Student: The target is a putative restriction endonuclease domain-containing protein from an unclassified Streptomyces.

Target sequence: MSAPMSYRPDVFRMILEVTSSNWADDTGTKVDAYARADVPVYVIADRHHDEVVIYTDPRAARYRLRRTFKRGTTLPLPDHLGVNIELSVDMLLD

Starting minibinder: MSEEEILEELLRAVSSGRPQERIRDIRELFSTEDESFYRYVLEDGGSILVYRRRGRLVIFPGRFPFTEEEIEANFRAARELLR

Here is the predicted structure of the unmutated complex.
Amino acid sequence: MSAPMSYRPDVFRMILEVTSSNWADDTGTKVDAYARADVPVYVIADRHHDEVVIYTDPRAARYRLRRTFKRGTTLPLPDHLGVNIELSVDMLLD
Amino acid sequence: MSEEEILEELLRAVSSGRPQERIRDIRELFSTEDESFYRYVLEDGGSILVYRRRGRLVIFPGRFPFTEEEIEANFRAARELLR
Repeated sequence: MSAPMSYRPDVFRMILEVTSSNWADDTGTKVDAYARADVPVYVIADRHHDEVVIYTDPRAARYRLRRTFKRGTTLPLPDHLGVNIELSVDMLLD
Repeated sequence: MSEEEILEELLRAVSSGRPQERIRDIRELFSTEDESFYRYVLEDGGSILVYRRRGRLVIFPGRFPFTEEEIEANFRAARELLR
């Protein structure tokens, strides 16, 4: 009998943060904490640098993938259990 | 751009590939000045859960109906992530 399935292990989770300040000051701490919690997707709409950063593939308290997207493109979220989501980078940054 | 506009984009994106899809129901599960937790019920019976606090969102764009126990657990987990 497994532990209660209070959250579904197959449930896709993401954290989205919108920032206009220099986020580098505390990003390492948050990035590590979210990876340690096995949050599959962490997205930062970084209005300070005019870009969107996505962290994926958390393993051993560390995201294995980091990608950056510019205006005029769309951000594809990882296809997890058949969910196909794309976000407008311009919308996230405007 | 407000968190509300971002949420609208996510809801539209989740409904892509399902023409004429509408959100069947919106349930405010918890709300204060600093945080909110919403359940968006889709036409196909799936749900999206969104926890918001201070410019950050925890989004559960799942495809499964959530039980009440799962909703409670996801709320607690989201609050811990964004405390």

All structures and effects here come from computational predictions assessed at the interface, not from measurements.

What do the binder swaps F64R and N74A do in the first round?

Tutor: Computed binding stays about level. In the starting binder, loop residue F64 rests against target R8, and N74 in helix 2 against target Y7. Neither replacement keeps a steady contact, which suggests these interactions are dispensable. The starting design remains the reference, the best so far and the one that new swaps build on.

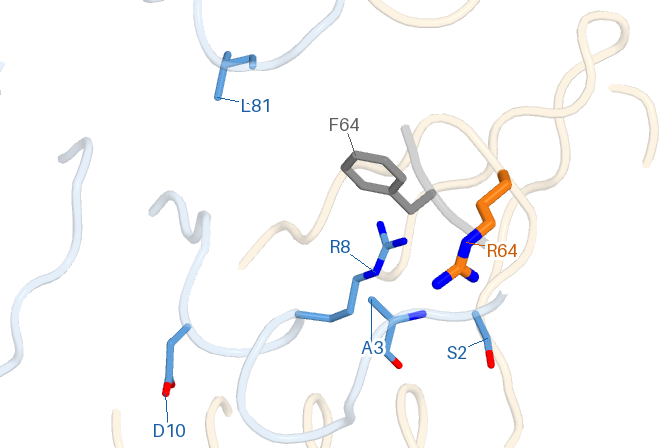
Binder swap F64R, with the old side chain gray, the new one orange, and target residues including R8 and D10 blue. Only one of the repeated predictions is pictured each time, with dashes for its possible hydrogen bonds; the text follows the consensus of the predictions, so the two can differ.

Student: What about E70N and L81Y, both in helix 2?

Tutor: Predicted affinity decreases. Binder E70 forms a salt bridge with target R8, and binder L81 lies against target V39. Asparagine removes the charge and tyrosine adds bulk, so either could be responsible. The variant cannot be placed reliably, leaving its contacts unknown, and the reference stands.

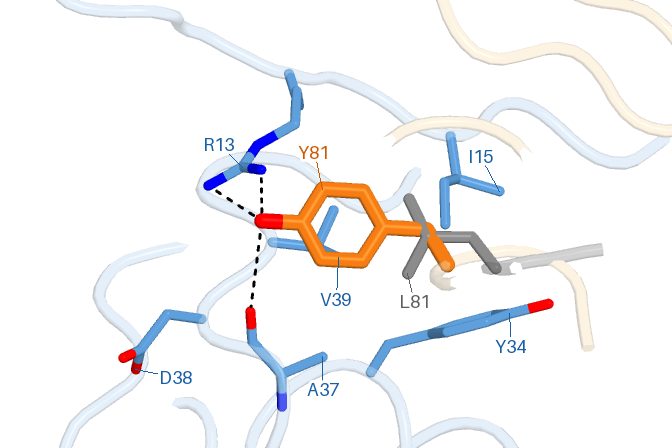
Binder swap L81Y, with target residues including I15, Y34 and V39.

Student: How do I6N and F66I fare?

Tutor: They leave predicted affinity much the same. I6 in binder helix 1 nestles against target V18 and L92, whereas polar asparagine only grazes target R47 and M91. Binder loop position 66 loses its contact with target V11. The binder also shifts on the target, and the contacts don't explain why these losses cost so little. Neither swap is kept.

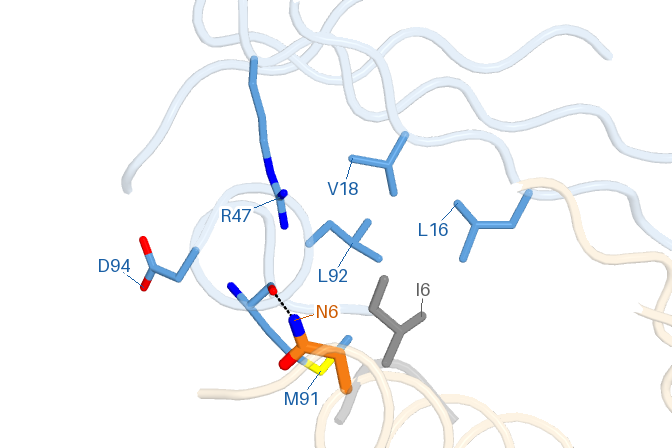
Binder swap I6N, with target residues including V18, R47, M91 and L92.

Student: And P61M with G62R, in strand 4?

Tutor: Computed binding goes up sharply, and this becomes the reference. The binder strand already pairs with target L16 and M14 through backbone hydrogen bonds. M61 extends that pairing to target F12, plausibly because methionine has the backbone NH that proline lacks. It also keeps the packing against F12 and reaches target I85.

Where binder G62 has no steady partner, R62 lies against target D10 and V11. Its positive charge may suit the acidic D10, despite the like charge of target R8 nearby. The swaps arrive together, so neither gets sole credit.

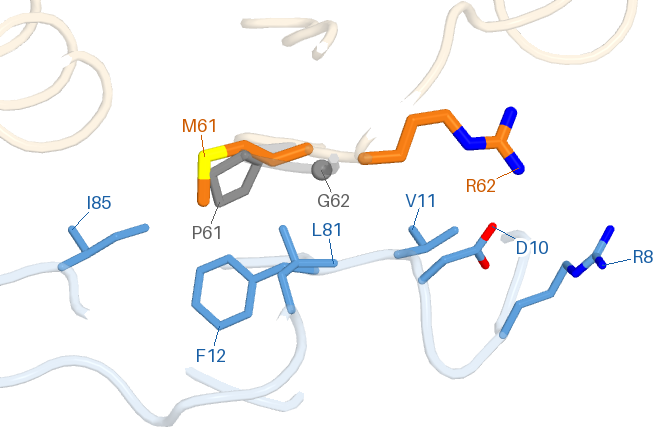
Binder swaps P61M and G62R, with target residues including D10, V11, F12 and I85.

Student: What happens with F60V and R62L?

Tutor: There is a large decrease in predicted affinity, so both are dropped. Binder V60 still meets target R13, as F60 does, but with a smaller side chain. L62 keeps target V11 and loses D10, which binder R63 now touches. A hydrogen bond from binder E9 to the backbone of target S88 also disappears. Losing the ring at 60, the charge at 62, or both may be the cause.

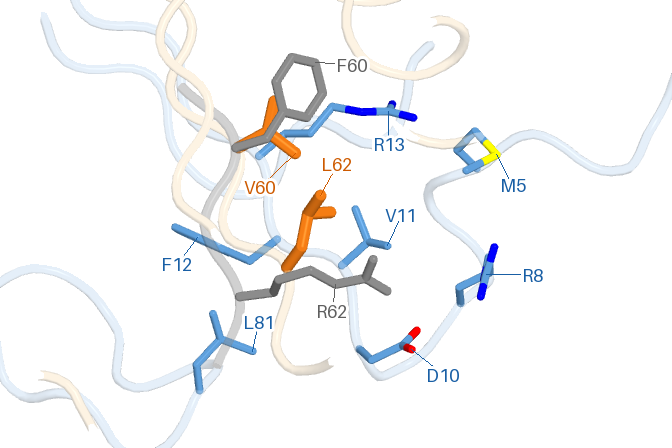
Binder swaps R62L and F60V, with target residues including D10, V11 and R13.

Student: Suppose the swaps are M61P and R62E?

Tutor: Computed binding goes down steeply. Binder P61 still touches target F12, but the backbone hydrogen bond and the contact with target I85 are gone. E62 finds no steady partner, perhaps because target D10 repels it. Binder E9 again loses its bond to target S88. The reference keeps M61 and R62.

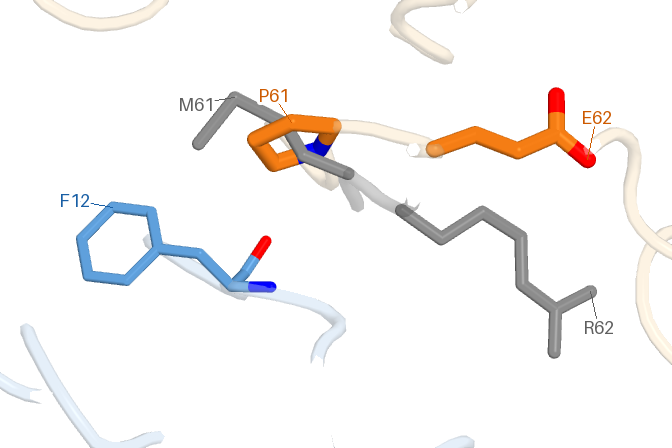
Binder swaps R62E and M61P, with target F12 and the old binder laid onto the new pose.

Student: What does the round with F60Y and L81V give?

Tutor: A decrease in predicted affinity, so neither is kept. Binder Y60 touches target V11 as well as R13, and binder V81 adds target I15 and Y34 to the existing contact with V39. The bond from binder E9 to target S88 is lost. The contacts at the swapped positions don't explain the decrease, and touching more of the target need not mean a better fit.

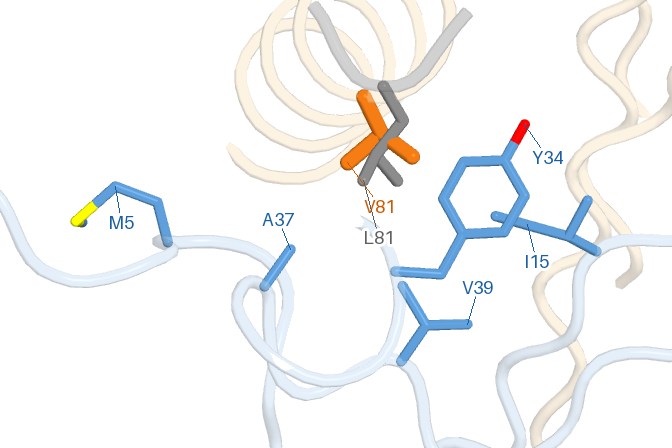
Binder swap L81V, with target residues including I15, Y34 and V39.

Student: How about M1S and L57V?

Tutor: Computed binding hardly moves, and the reference stays. Binder M1 touches target R47, M91 and D94, with backbone hydrogen bonds to R47 and D94. Serine holds none of these steadily, so this end of the chain seems to matter little. In strand 4, V57 retains the backbone bond that L57 makes with target L16, consistent with valine's liking for strands.

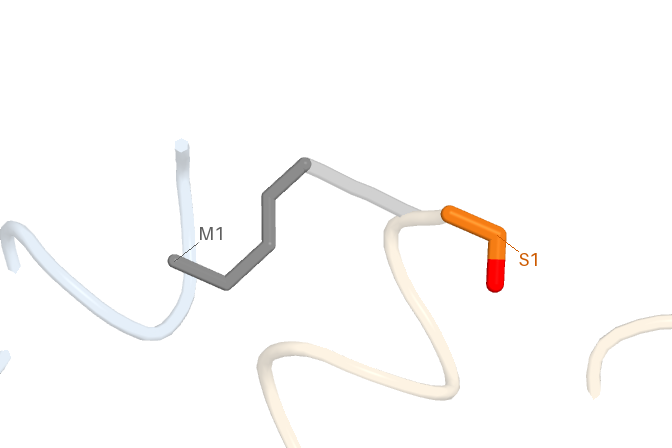
Binder swap M1S, with the old binder laid onto the new pose and no target residue near enough to draw.

Student: And M1W together with R62W?

Tutor: Predicted affinity decreases greatly, and both are discarded. Binder W1 preserves the backbone bonds to target R47 and D94. W62, however, gives up target D10 and V11 and only brushes target L81. Binder M61 also loses target I85, and binder E9 its bond to target S88. Since position 1 tolerates serine, replacing the arginine is the likelier cause.

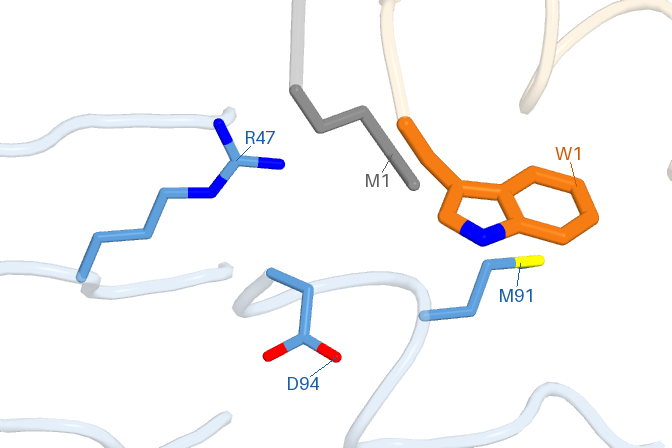
Binder swap M1W, with target R47, M91 and D94.

Student: What comes of I59L and F64P?

Tutor: Computed binding goes down by a lot, so the reference holds. In binder strand 4, L59 keeps the backbone bond to target M14, while its packing moves from M14 to target F12. P64, like F64 in the reference, only skims target D10. Elsewhere, binder M61 and E9 lose target I85 and S88, respectively. Proline might constrain the loop after the strand, but this round cannot separate the swaps.

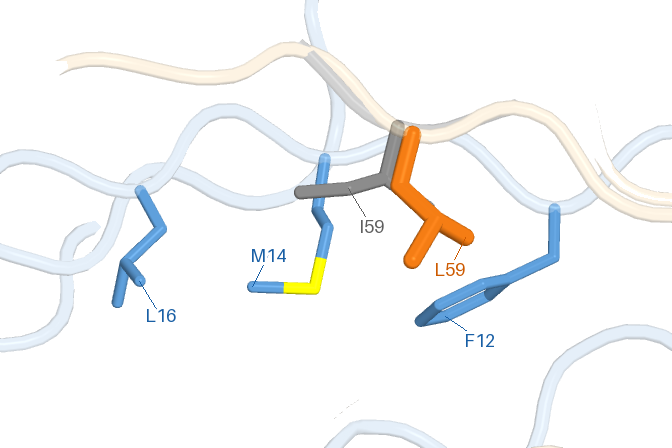
Binder swap I59L, with target F12, M14 and L16.

Student: What about I59Q with L81I?

Tutor: Predicted affinity decreases markedly, and neither swap is kept. In the reference, binder I59 sits against target M14 and binder L81 against target V39. The variant has no trustworthy pose to compare. Polar glutamine may be a poor neighbor for the hydrophobic M14, and isoleucine's branching may suit helix 2 less than leucine's.

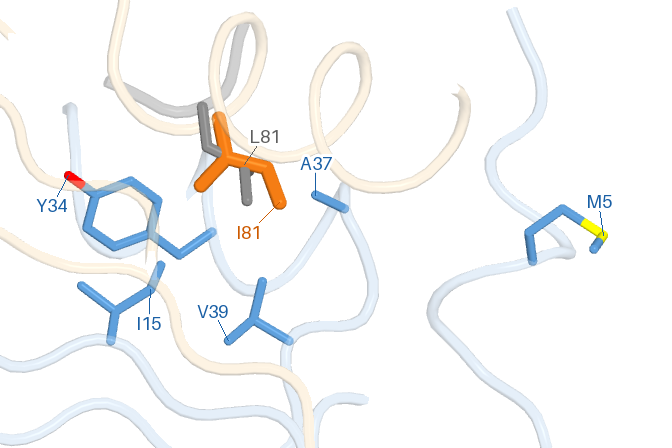
Binder swap L81I, with target residues including I15, Y34 and V39.

Student: How does the binder respond to E3I and G55N?

Tutor: Computed binding goes up, making this the new reference. E3 in binder helix 1 has no steady contact, while I3 lightly touches target L16 and V18, a hydrophobic patch that may prefer it to a charge. In the loop before strand 4, N55 keeps the backbone bond that glycine makes with target V18. These small differences don't establish which swap helps. Binder E9 loses its bond to target S88 here too, so that loss alone is a weak explanation for the earlier decreases.

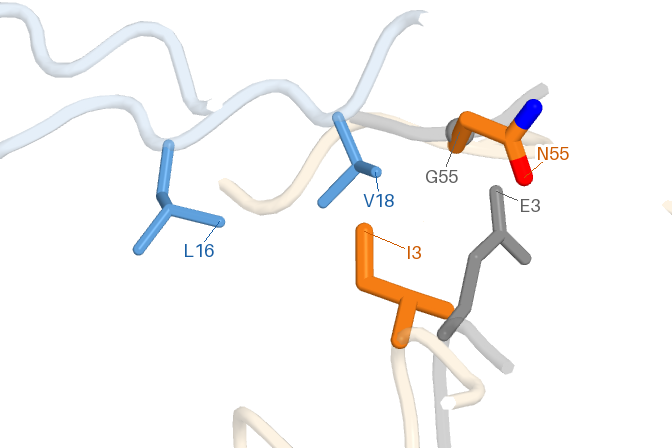
Binder swaps G55N and E3I, with target L16 and V18.

Student: What do M1P and I59L do from there?

Tutor: Predicted affinity is essentially unchanged, and the reference stays. Binder P1 keeps the bond to target R47 and still touches target D94, though without the backbone bond. L59 again turns from target M14 toward F12 while preserving the strand pairing. Binder L10 now meets target M14, perhaps compensating, and binder V58 and M61 gain target I15 and V83. Tolerance of I59L here points toward F64P in the earlier decrease, although the reference differs.

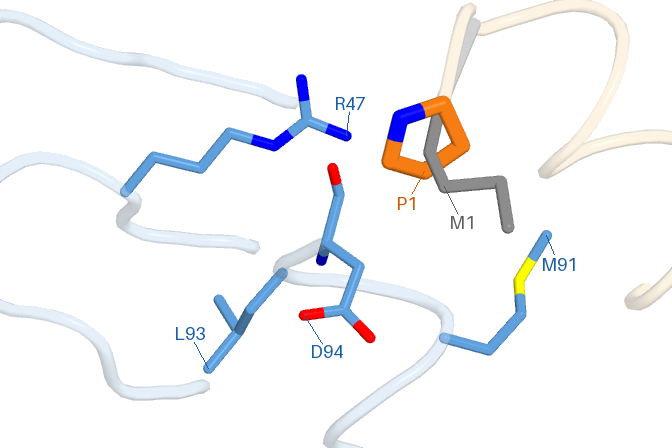
Binder swap M1P, with target R47, M91, L93 and D94.

Student: And L11I with R52M?

Tutor: Computed binding holds steady. These binder positions, in helix 1 and strand 3, have no lasting contact with the target before or after. Binder L10 and V58 pick up target M14 and I15 without evident benefit, and the swaps are not carried forward.

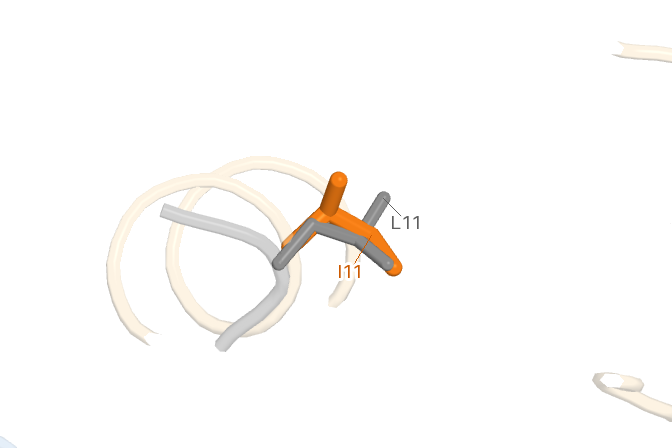
Binder swap L11I, with no target residue near enough to draw.

Student: What if M1P is paired with N74H?

Tutor: There is no real change in predicted affinity, so the reference stands. Binder P1 keeps the bond to target R47 and touches target M91 and D94, losing the backbone bond to the latter. N74 has no steady partner in this reference, and H74 merely grazes target V11. Binder L57 stops packing against target L16. Positions 1 and 74 again look permissive.

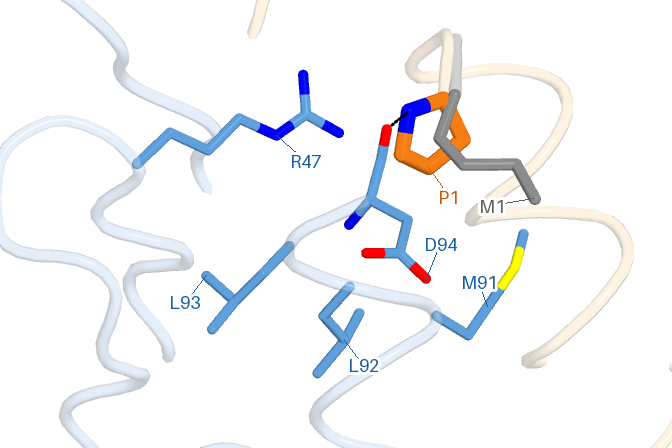
Binder swap M1P, with target residues including R47, M91 and D94.

Student: How do R56W and F66N turn out?

Tutor: Computed binding goes down, and both are set aside. R56 in binder strand 4 lies along target E17 and hydrogen bonds to target Y34, though close to the positive target K30. Tryptophan touches and hydrogen bonds to E17 but loses Y34 and the complementary charge. Binder N66 lets go of target V11.

Elsewhere, binder R62 loses its salt bridge to target D10, binder F64 its contact with D10, and binder I6 its contact with target L16. New contacts from binder V58 and R83 to target I15 and K30 apparently don't compensate. F66I loses V11 in an earlier round at little cost, which casts suspicion on R56W, but asparagine may affect the loop differently.

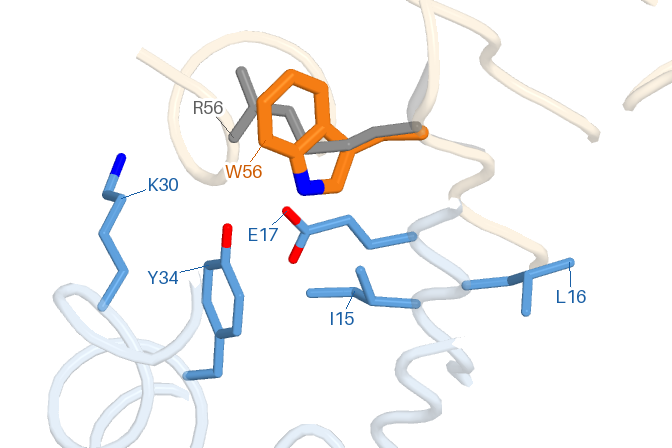
Binder swap R56W, with target residues including E17, K30 and Y34.

Student: What about I59L with A77E?

Tutor: Predicted affinity stays about the same, so neither is adopted. Binder L59 keeps both the backbone bond and the packing with target M14, and adds target F12. In helix 2, E77 forms a salt bridge with target R13 where alanine has no steady contact. Binder L10 and V58 also gain target M14 and I15. The salt bridge may do little more than repay the cost of taking its charges out of water.

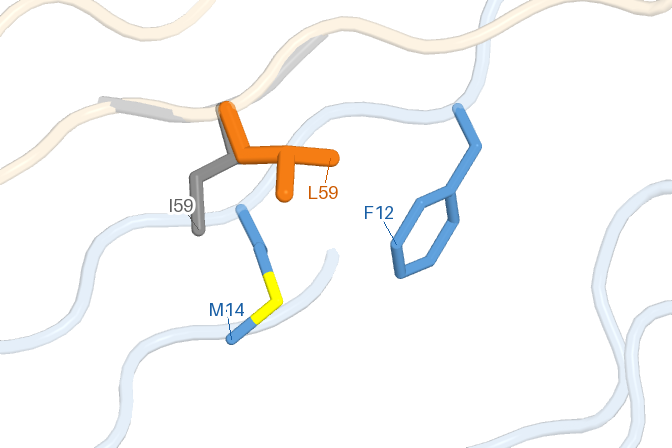
Binder swap I59L, with target F12 and M14.

Student: Which design is best overall?

Tutor: The reference carrying E3I, G55N, P61M and G62R. Its computed binding is far above that of the start, and its interface is predicted with confidence.

Its sequence is: MSIEEILEELLRAVSSGRPQERIRDIRELFSTEDESFYRYVLEDGGSILVYRRRNRLVIFMRRFPFTEEEIEANFRAARELLR

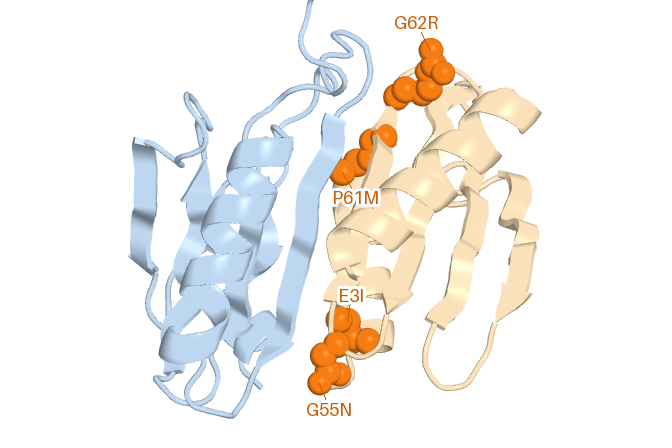
The whole final complex, with the target pale blue, the binder pale orange, and the side chains changed by E3I, G55N, P61M and G62R as orange spheres.

Student: So what does this target want from a binder?

Tutor: The predictions favor a binder strand and adjoining loop whose positions 55, 57, 59 and 61 pair with the backbone of target V18, L16, M14 and F12. They favor hydrophobic side chains along it: leucine or valine at 57, isoleucine or probably leucine at 59, phenylalanine at 60 and methionine at 61. Arginines flank this stretch, with binder R62 at target D10 and binder R56 at target E17 and Y34.

Binder helix 1 covers the hydrophobic target I85, L87 and L92, and isoleucine at binder position 3 is favored together with asparagine at 55. In helix 2, binder E70 and L81 appear worth keeping, while positions 1, 11, 52, 74 and 77 look tolerant.

Because the swaps come in pairs, blame is inferred. With that caveat, the predictions favor avoiding proline at binder positions 61 and 64, glutamine at 59, tryptophan at 56, and an acidic or hydrophobic replacement for the arginine at 62.